# Substitutions at the interface of a nanobody and a Myb/SANT-like protein

The target was a Myb/SANT-like DNA-binding domain-containing protein from the zebra mussel, Dreissena polymorpha; the sequence used may represent a single domain. The site comprised two helical stretches and the loop joining them.

Target sequence: MAEEAKCTKSKMFTSREVDIIVDFMKENASTMRSSHASAGPGAAQKVNQLWLSLVNSVNACGSGPRTLKQVKEKWRNIVRMII

Starting nanobody: QWQLVESGGGLVQAGGSLRLSCTASGFTGRILFSGWYRQTAGNEREWVALITSDGVTNYADSVKGRFTISRDNAKNTVYLQMNSLKPEDTAVYYCTATFVDIGTFEEYEYWGQGTPVTVSS

The two are predicted to dock like this:
Amino acid sequence: MAEEAKCTKSKMFTSREVDIIVDFMKENASTMRSSHASAGPGAAQKVNQLWLSLVNSVNACGSGPRTLKQVKEKWRNIVRMII
Amino acid sequence: QWQLVESGGGLVQAGGSLRLSCTASGFTGRILFSGWYRQTAGNEREWVALITSDGVTNYADSVKGRFTISRDNAKNTVYLQMNSLKPEDTAVYYCTATFVDIGTFEEYEYWGQGTPVTVSS
């Protein structure tokens, strides 16, 4: 086993974890998406704080640790499925 | 440079207690979460416990009520208090931590070398 939990053996996000992500993003996604490039000097820090807050919320209610990368990728996959 | 060092493992009788420690050194960022896994021969690592940056704890069902994770931020140390130990708790215990570099917002995942725990019946 050469890699961390990123592919065939990674544990799936539970429905509770997904609900936390979706509910958080109902309130925050436009802020978090738009600060990517063109927001003012404090906006990147705000977006970063929102991501860390989301990761803490997921880890508080989940069945094991989720990294910032895993939560970001899960959100991206959720967005792809809606489109 | 970035290093997690576990200690506190060993041999203990069933019903006994051990306290594992995991100290992070060389890191100047913020811990996102810390935790413990364990592994027996021939099996995948099993999650045991985690503690978030704001101090919320979670446990695997197999250890709830017997194990307690805690953190001393001044020492960059995470502890696993293991009480009421059973032979099935025998494993190599690995600490893990995910850090975020404040300046770059890059995430780094680290694992300790593992500390063996043997619980004899």

All structures and binding effects were computed, and none was tested experimentally. Each variant was built on, and compared with, the best design so far, called the parent. Residues belong to the nanobody unless identified as the target's.

## 1. D54N and E109R

The variant carrying D54N in CDR2 and E109R in CDR3 was predicted to bind far more weakly than the starting design. D54 had only grazed target N56, and E109 target E4 and T67, yet the variant could not be placed reliably. Such marginal contacts did not explain the loss.

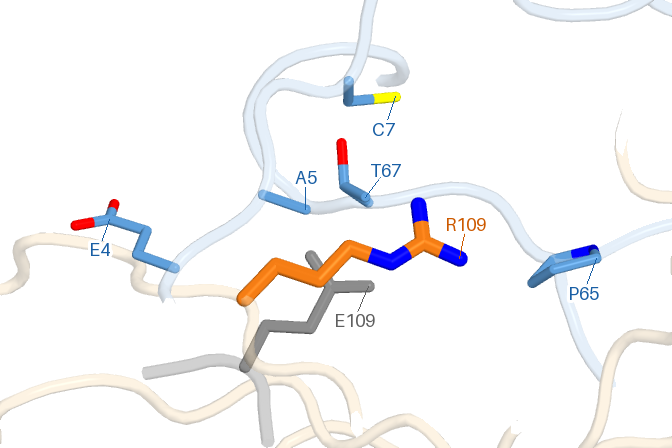
E109R near target E4, P65 and T67, with the old side chain in gray, the new in orange and target residues in blue. Here and below, any dashes link polar atoms that lie close in one sampled model; some don't hold up in repeat predictions, and the text doesn't count them.

## 2. F33L

F33L, in CDR1, greatly reduced predicted binding. The phenylalanine had rested against P65 and T67 in the target loop, whereas leucine yielded no dependable binding geometry. Aromatic rings often stack well on proline, and leucine may have given up that fit without supplying another interaction.

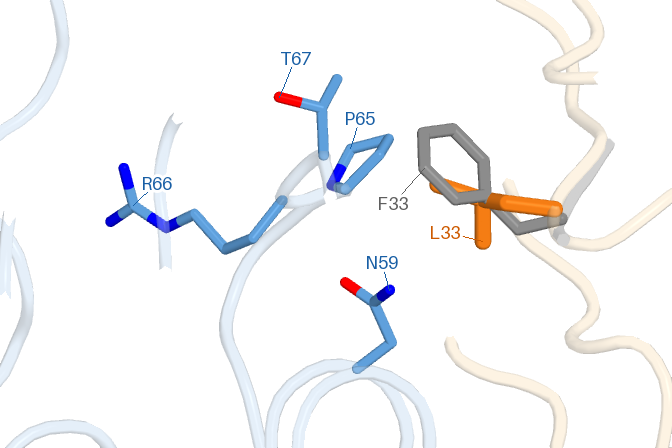
F33L laid onto the parent's pose, with target N59, P65, R66 and T67.

## 3. T52S and E107Y

With T52S in CDR2 and E107Y in CDR3, predicted affinity was much lower. T52 had contacted target N59, while E107 had hydrogen-bonded to the backbone of target L68 and K69. The variant's placement was uncertain, and losing either the threonine methyl group or the carboxylate could have contributed.

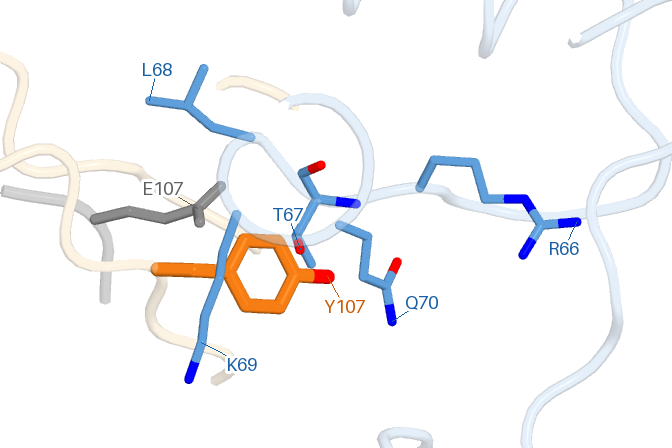
E107Y overlaid on the parent's pose beside target T67, L68 and K69.

## 4. T98N

The CDR3 substitution T98N gave a predicted gain and was carried forward. Threonine had made no consistent target contact, whereas asparagine just reached target T67. A salt bridge between framework E44 and target K9 disappeared, so the contacts offered no clear reason for the improvement.

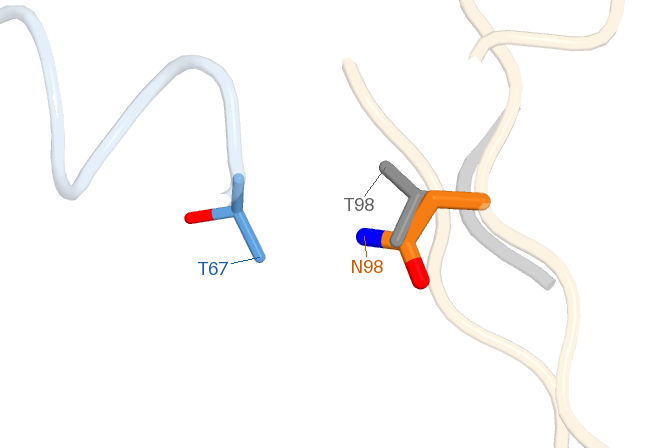
T98N beside target T67.

## 5. F33L and E107Q

Combining F33L with E107Q lowered predicted affinity sharply relative to the new parent. No reliable complex emerged. The ring lying against target P65, R66 and T67 was gone, and a neutral amide replaced the carboxylate that had bonded to the target backbone. Because F33L had already been damaging alone, the effect of glutamine remained unknown.

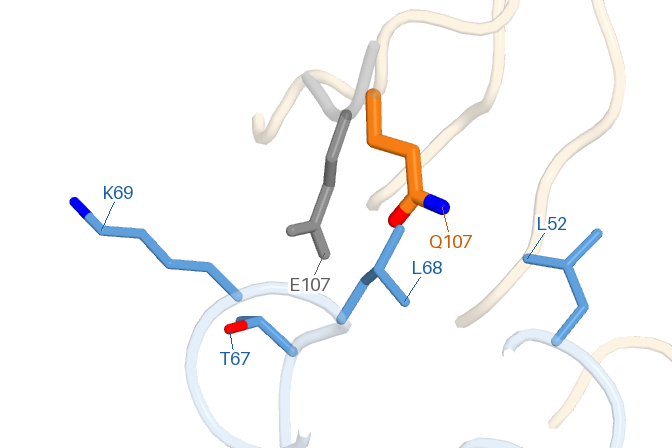
E107Q superimposed on the parent's pose, with target T67, L68 and K69.

## 6. F105Q and E107Y

F105Q and E107Y, both in CDR3, produced a large predicted loss. F105 had sat against target N48, W51, L52 and L68, a mostly hydrophobic patch that polar glutamine would probably cover poorly. Tyrosine simultaneously replaced the nearby backbone-binding carboxylate, and the nanobody's position became uncertain.

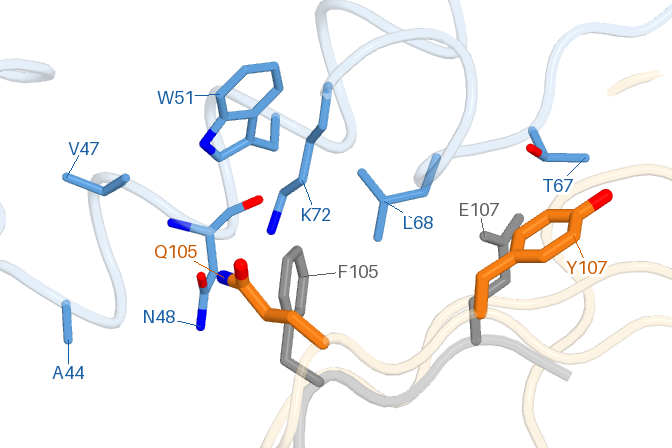
F105Q and E107Y on the parent's pose, near target N48, W51, T67, L68 and K72.

## 7. N58Q and F105M

After N58Q in CDR2 and F105M, predicted binding was essentially unchanged, and the parent was retained. N58 had hydrogen-bonded to the backbone of target N59 and A60; glutamine kept the bond to A60. Methionine still touched target N48 and L52, but no longer W51 or L68. Its flexible, nonpolar chain may have covered enough of the patch to stand in for the ring.

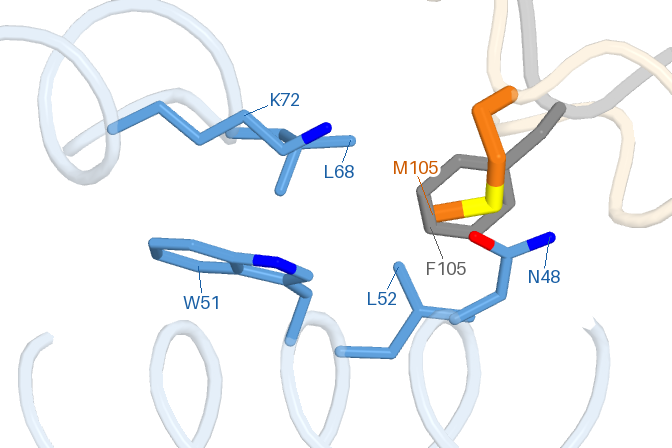
F105M with target N48, W51, L52, L68 and K72.

## 8. F33S and V100M

Pairing F33S with V100M in CDR3 left predicted affinity far below the parent's. The variant had no well-defined binding mode. Serine offered little surface to the target loop, while methionine lengthened a side chain that had only brushed target L52 and L68. Their effects could not be separated.

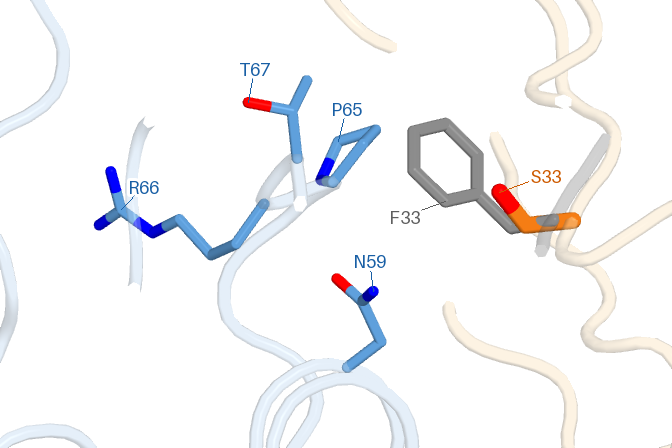
F33S placed on the parent's pose, with target N59, P65, R66 and T67.

## 9. F33L

F33L alone, now in the parent carrying N98, was again predicted to bind much more weakly. Without the ring against target P65, R66 and T67, the complex could not be modeled with confidence. N98 evidently did not compensate for leucine here.

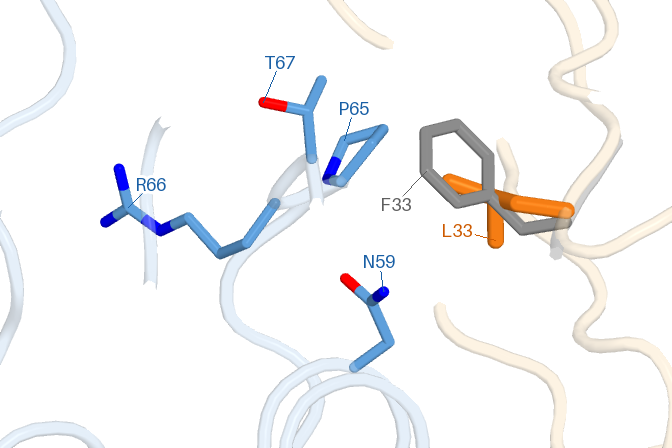
F33L laid onto the parent's pose near target N59 and P65 to T67.

## 10. F33Y and S53R

Introducing F33Y together with S53R in CDR2 strongly reduced predicted binding. S53 had hydrogen-bonded to target N56, and the much longer arginine may not have fitted there. Tyrosine kept the ring at position 33 but added a hydroxyl that might have crowded the target loop. With no trustworthy arrangement, neither explanation could be checked.

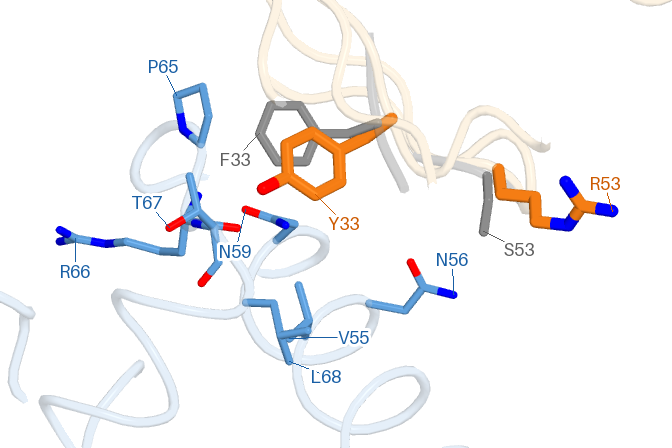
F33Y and S53R overlaid on the parent's pose, with target N56, N59, P65 and T67.

## 11. N58I and F105D

For N58I with F105D, the predicted loss was large. The variant found no convincing position on the target. Isoleucine's side chain could not reproduce the hydrogen bonds of N58, and aspartate brought a charge to the hydrophobic patch around target W51, where shedding water would probably be costly.

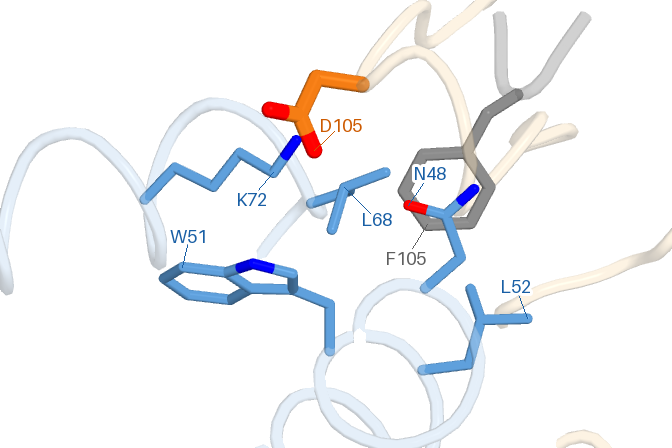
F105D on the parent's pose, facing target N48, W51, L52, L68 and K72.

## 12. R30I and E107D

The variant with R30I in CDR1 and E107D was predicted to bind more tightly and became the parent. Position 30 exchanged a glancing contact with target Q49 for one with target L52. Aspartate preserved the hydrogen bonds to the backbone of target L68 and K69 but gave up packing against T67. Elsewhere, D54, N98 and V100 settled against target N56, T67 and L68, respectively. The shorter acid may have drawn the surfaces together, although neither substitution was tested alone.

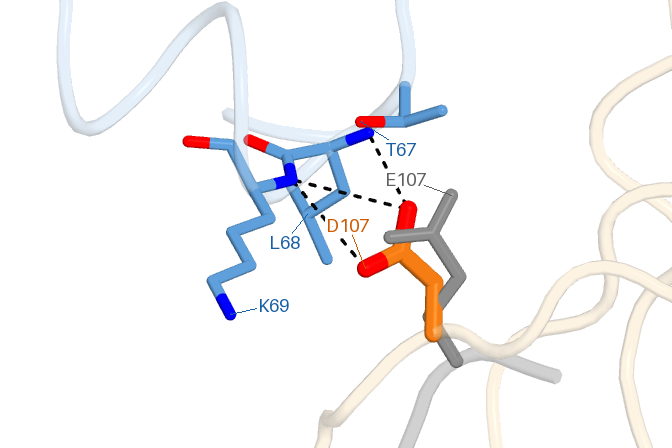
E107D beside target T67, L68 and K69.

## 13. D54N and D107Q

D54N and D107Q together made predicted affinity much lower. Both replaced acids with neutral amides, one beside target N56 and the other at the backbone of target L68 and K69, and the resulting geometry was unreliable. A carboxylate generally accepts backbone hydrogen bonds more strongly than an amide, which suggested a cost at position 107 without excluding one at 54.

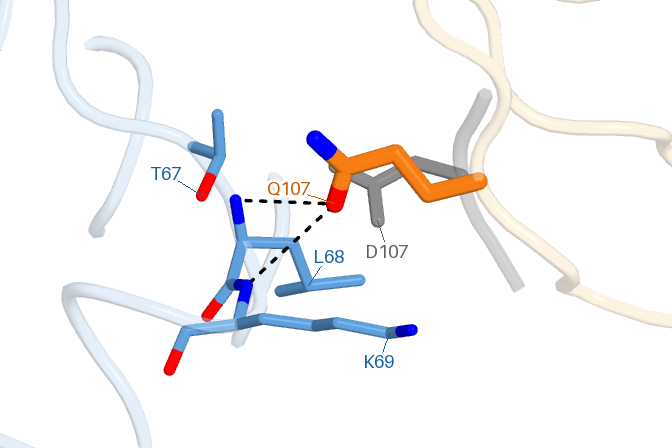
D107Q with target T67, L68 and K69.

## 14. F33T

F33T left predicted binding about the same and was not adopted. Threonine traded the ring's contacts with target P65 and T67 for a hydrogen bond to target N59. In addition, N98 bonded to the backbone of target L68, D107 packed against target K69, and L32 switched from target L68 to L52. These interactions may have offset the lost packing, so an aromatic ring was apparently not essential.

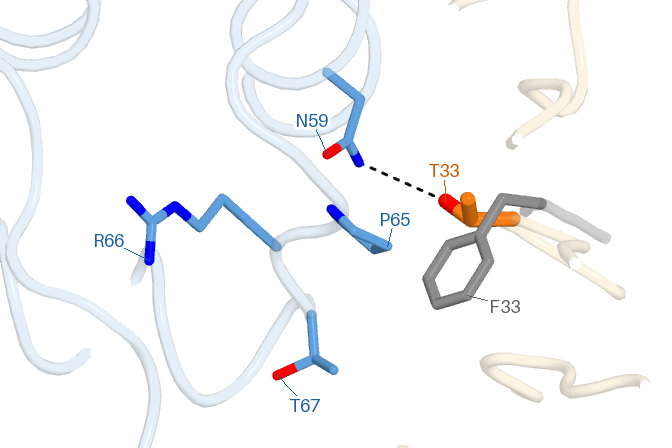
F33T among target N59, P65, R66 and T67.

## 15. N58W

N58W caused a steep fall in predicted affinity. Tryptophan spread along target G62 to P65 and hydrogen-bonded to the backbone of G62 instead of N59 and A60. The nanobody shifted, separating framework Y37 from target P65, and W47 from target G64 and P65. The bulky indole appeared to gain its contacts at the expense of the framework's hold on the loop.

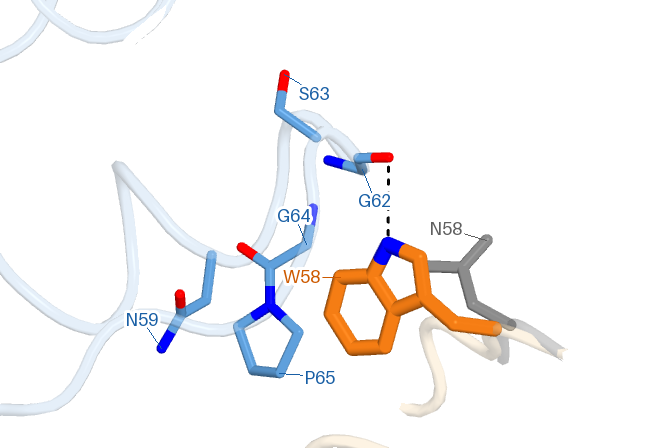
N58W with target N59 and G62 to P65, the parent laid onto the new pose.

## 16. I30L and V56A

With I30L in CDR1 and V56A in CDR2, predicted binding improved, and both were carried forward. Leucine packed against target L52, which isoleucine had scarcely reached, while alanine maintained contact with target A60. L50 gained contact with target N59 and T52 with target N56, and N58 moved a backbone hydrogen bond from target A60 to G62. L32 lost target L68, and L50 lost target G64. Better reach at position 30, closer seating of CDR2, or both may have accounted for the gain.

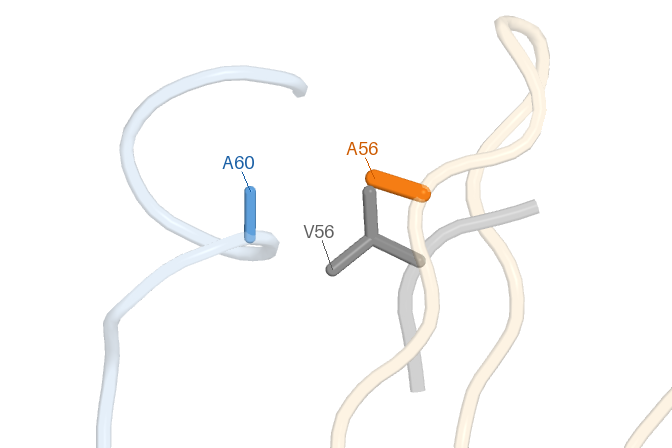
V56A beside target A60.

## 17. V100I and D107K

The combination of V100I and D107K was predicted to bind far more weakly. No credible placement was obtained. Isoleucine modestly enlarged a side chain at the edge of target L52 and L68. Lysine reversed the charge at position 107 and could not accept hydrogen bonds from the target backbone, making it the likelier, though unproven, cause.

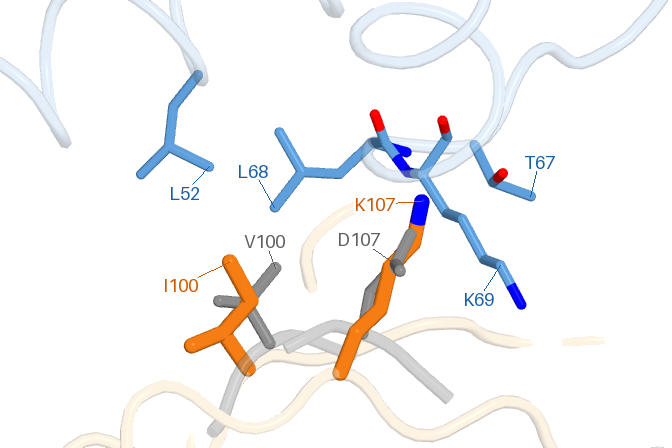
D107K and V100I superimposed on the parent's pose, with target L52, T67, L68 and K69.

## 18. N98E

N98E resulted in a predicted loss, and the parent was kept. Glutamate made fuller contact with target T67 than asparagine had, but D107 lost its hydrogen bond to the backbone of target L68. A second negative charge nearby may have displaced the aspartate.

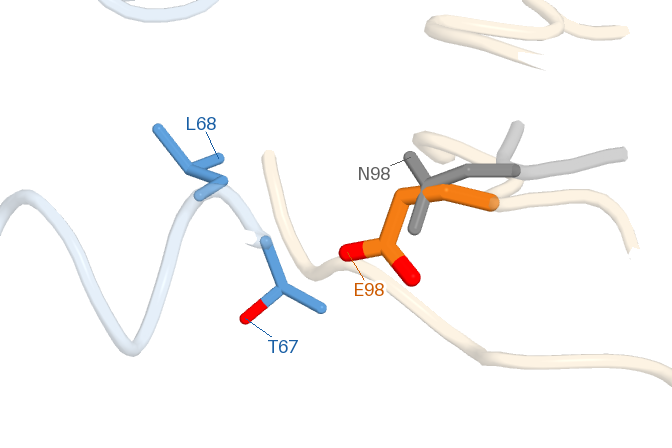
N98E near target T67 and L68.

## The final design and the target's preferences

Variant 16 was the best design overall. It differed from the start by R30L, V56A, T98N and E107D, its predicted affinity was much higher, and its interface was modeled with confidence.

Final nanobody: QWQLVESGGGLVQAGGSLRLSCTASGFTGLILFSGWYRQTAGNEREWVALITSDGATNYADSVKGRFTISRDNAKNTVYLQMNSLKPEDTAVYYCTANFVDIGTFEDYEYWGQGTPVTVSS

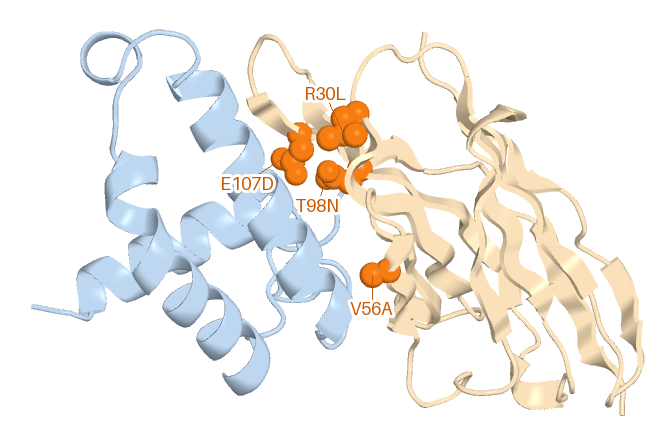
The final complex, with the target in pale blue, the nanobody in pale orange and side chains that differ from the start as orange spheres.

The predictions favored an acid at position 107 to engage the backbone of target L68 and K69, with aspartate in the best design. They also favored nonpolar cover for the patch around target W51 and L52: phenylalanine at 105, where methionine appeared tolerable, with leucine at 30. Variants carrying tyrosine, glutamine or lysine at 107, or glutamine or aspartate at 105, all showed large predicted losses, although each had a second substitution.

Around target P65, the modeled interface rested on F33 and framework Y37 and W47. Threonine at 33 was a comparable alternative, but leucine was disfavored, as were the paired variants containing serine or tyrosine. Along target N56 to G62, the best design used compact CDR2 side chains, including A56 and the hydrogen-bonding S53 and N58. The predictions argued against tryptophan at 58 and glutamate in place of N98, each of which added contact locally while disrupting interactions elsewhere.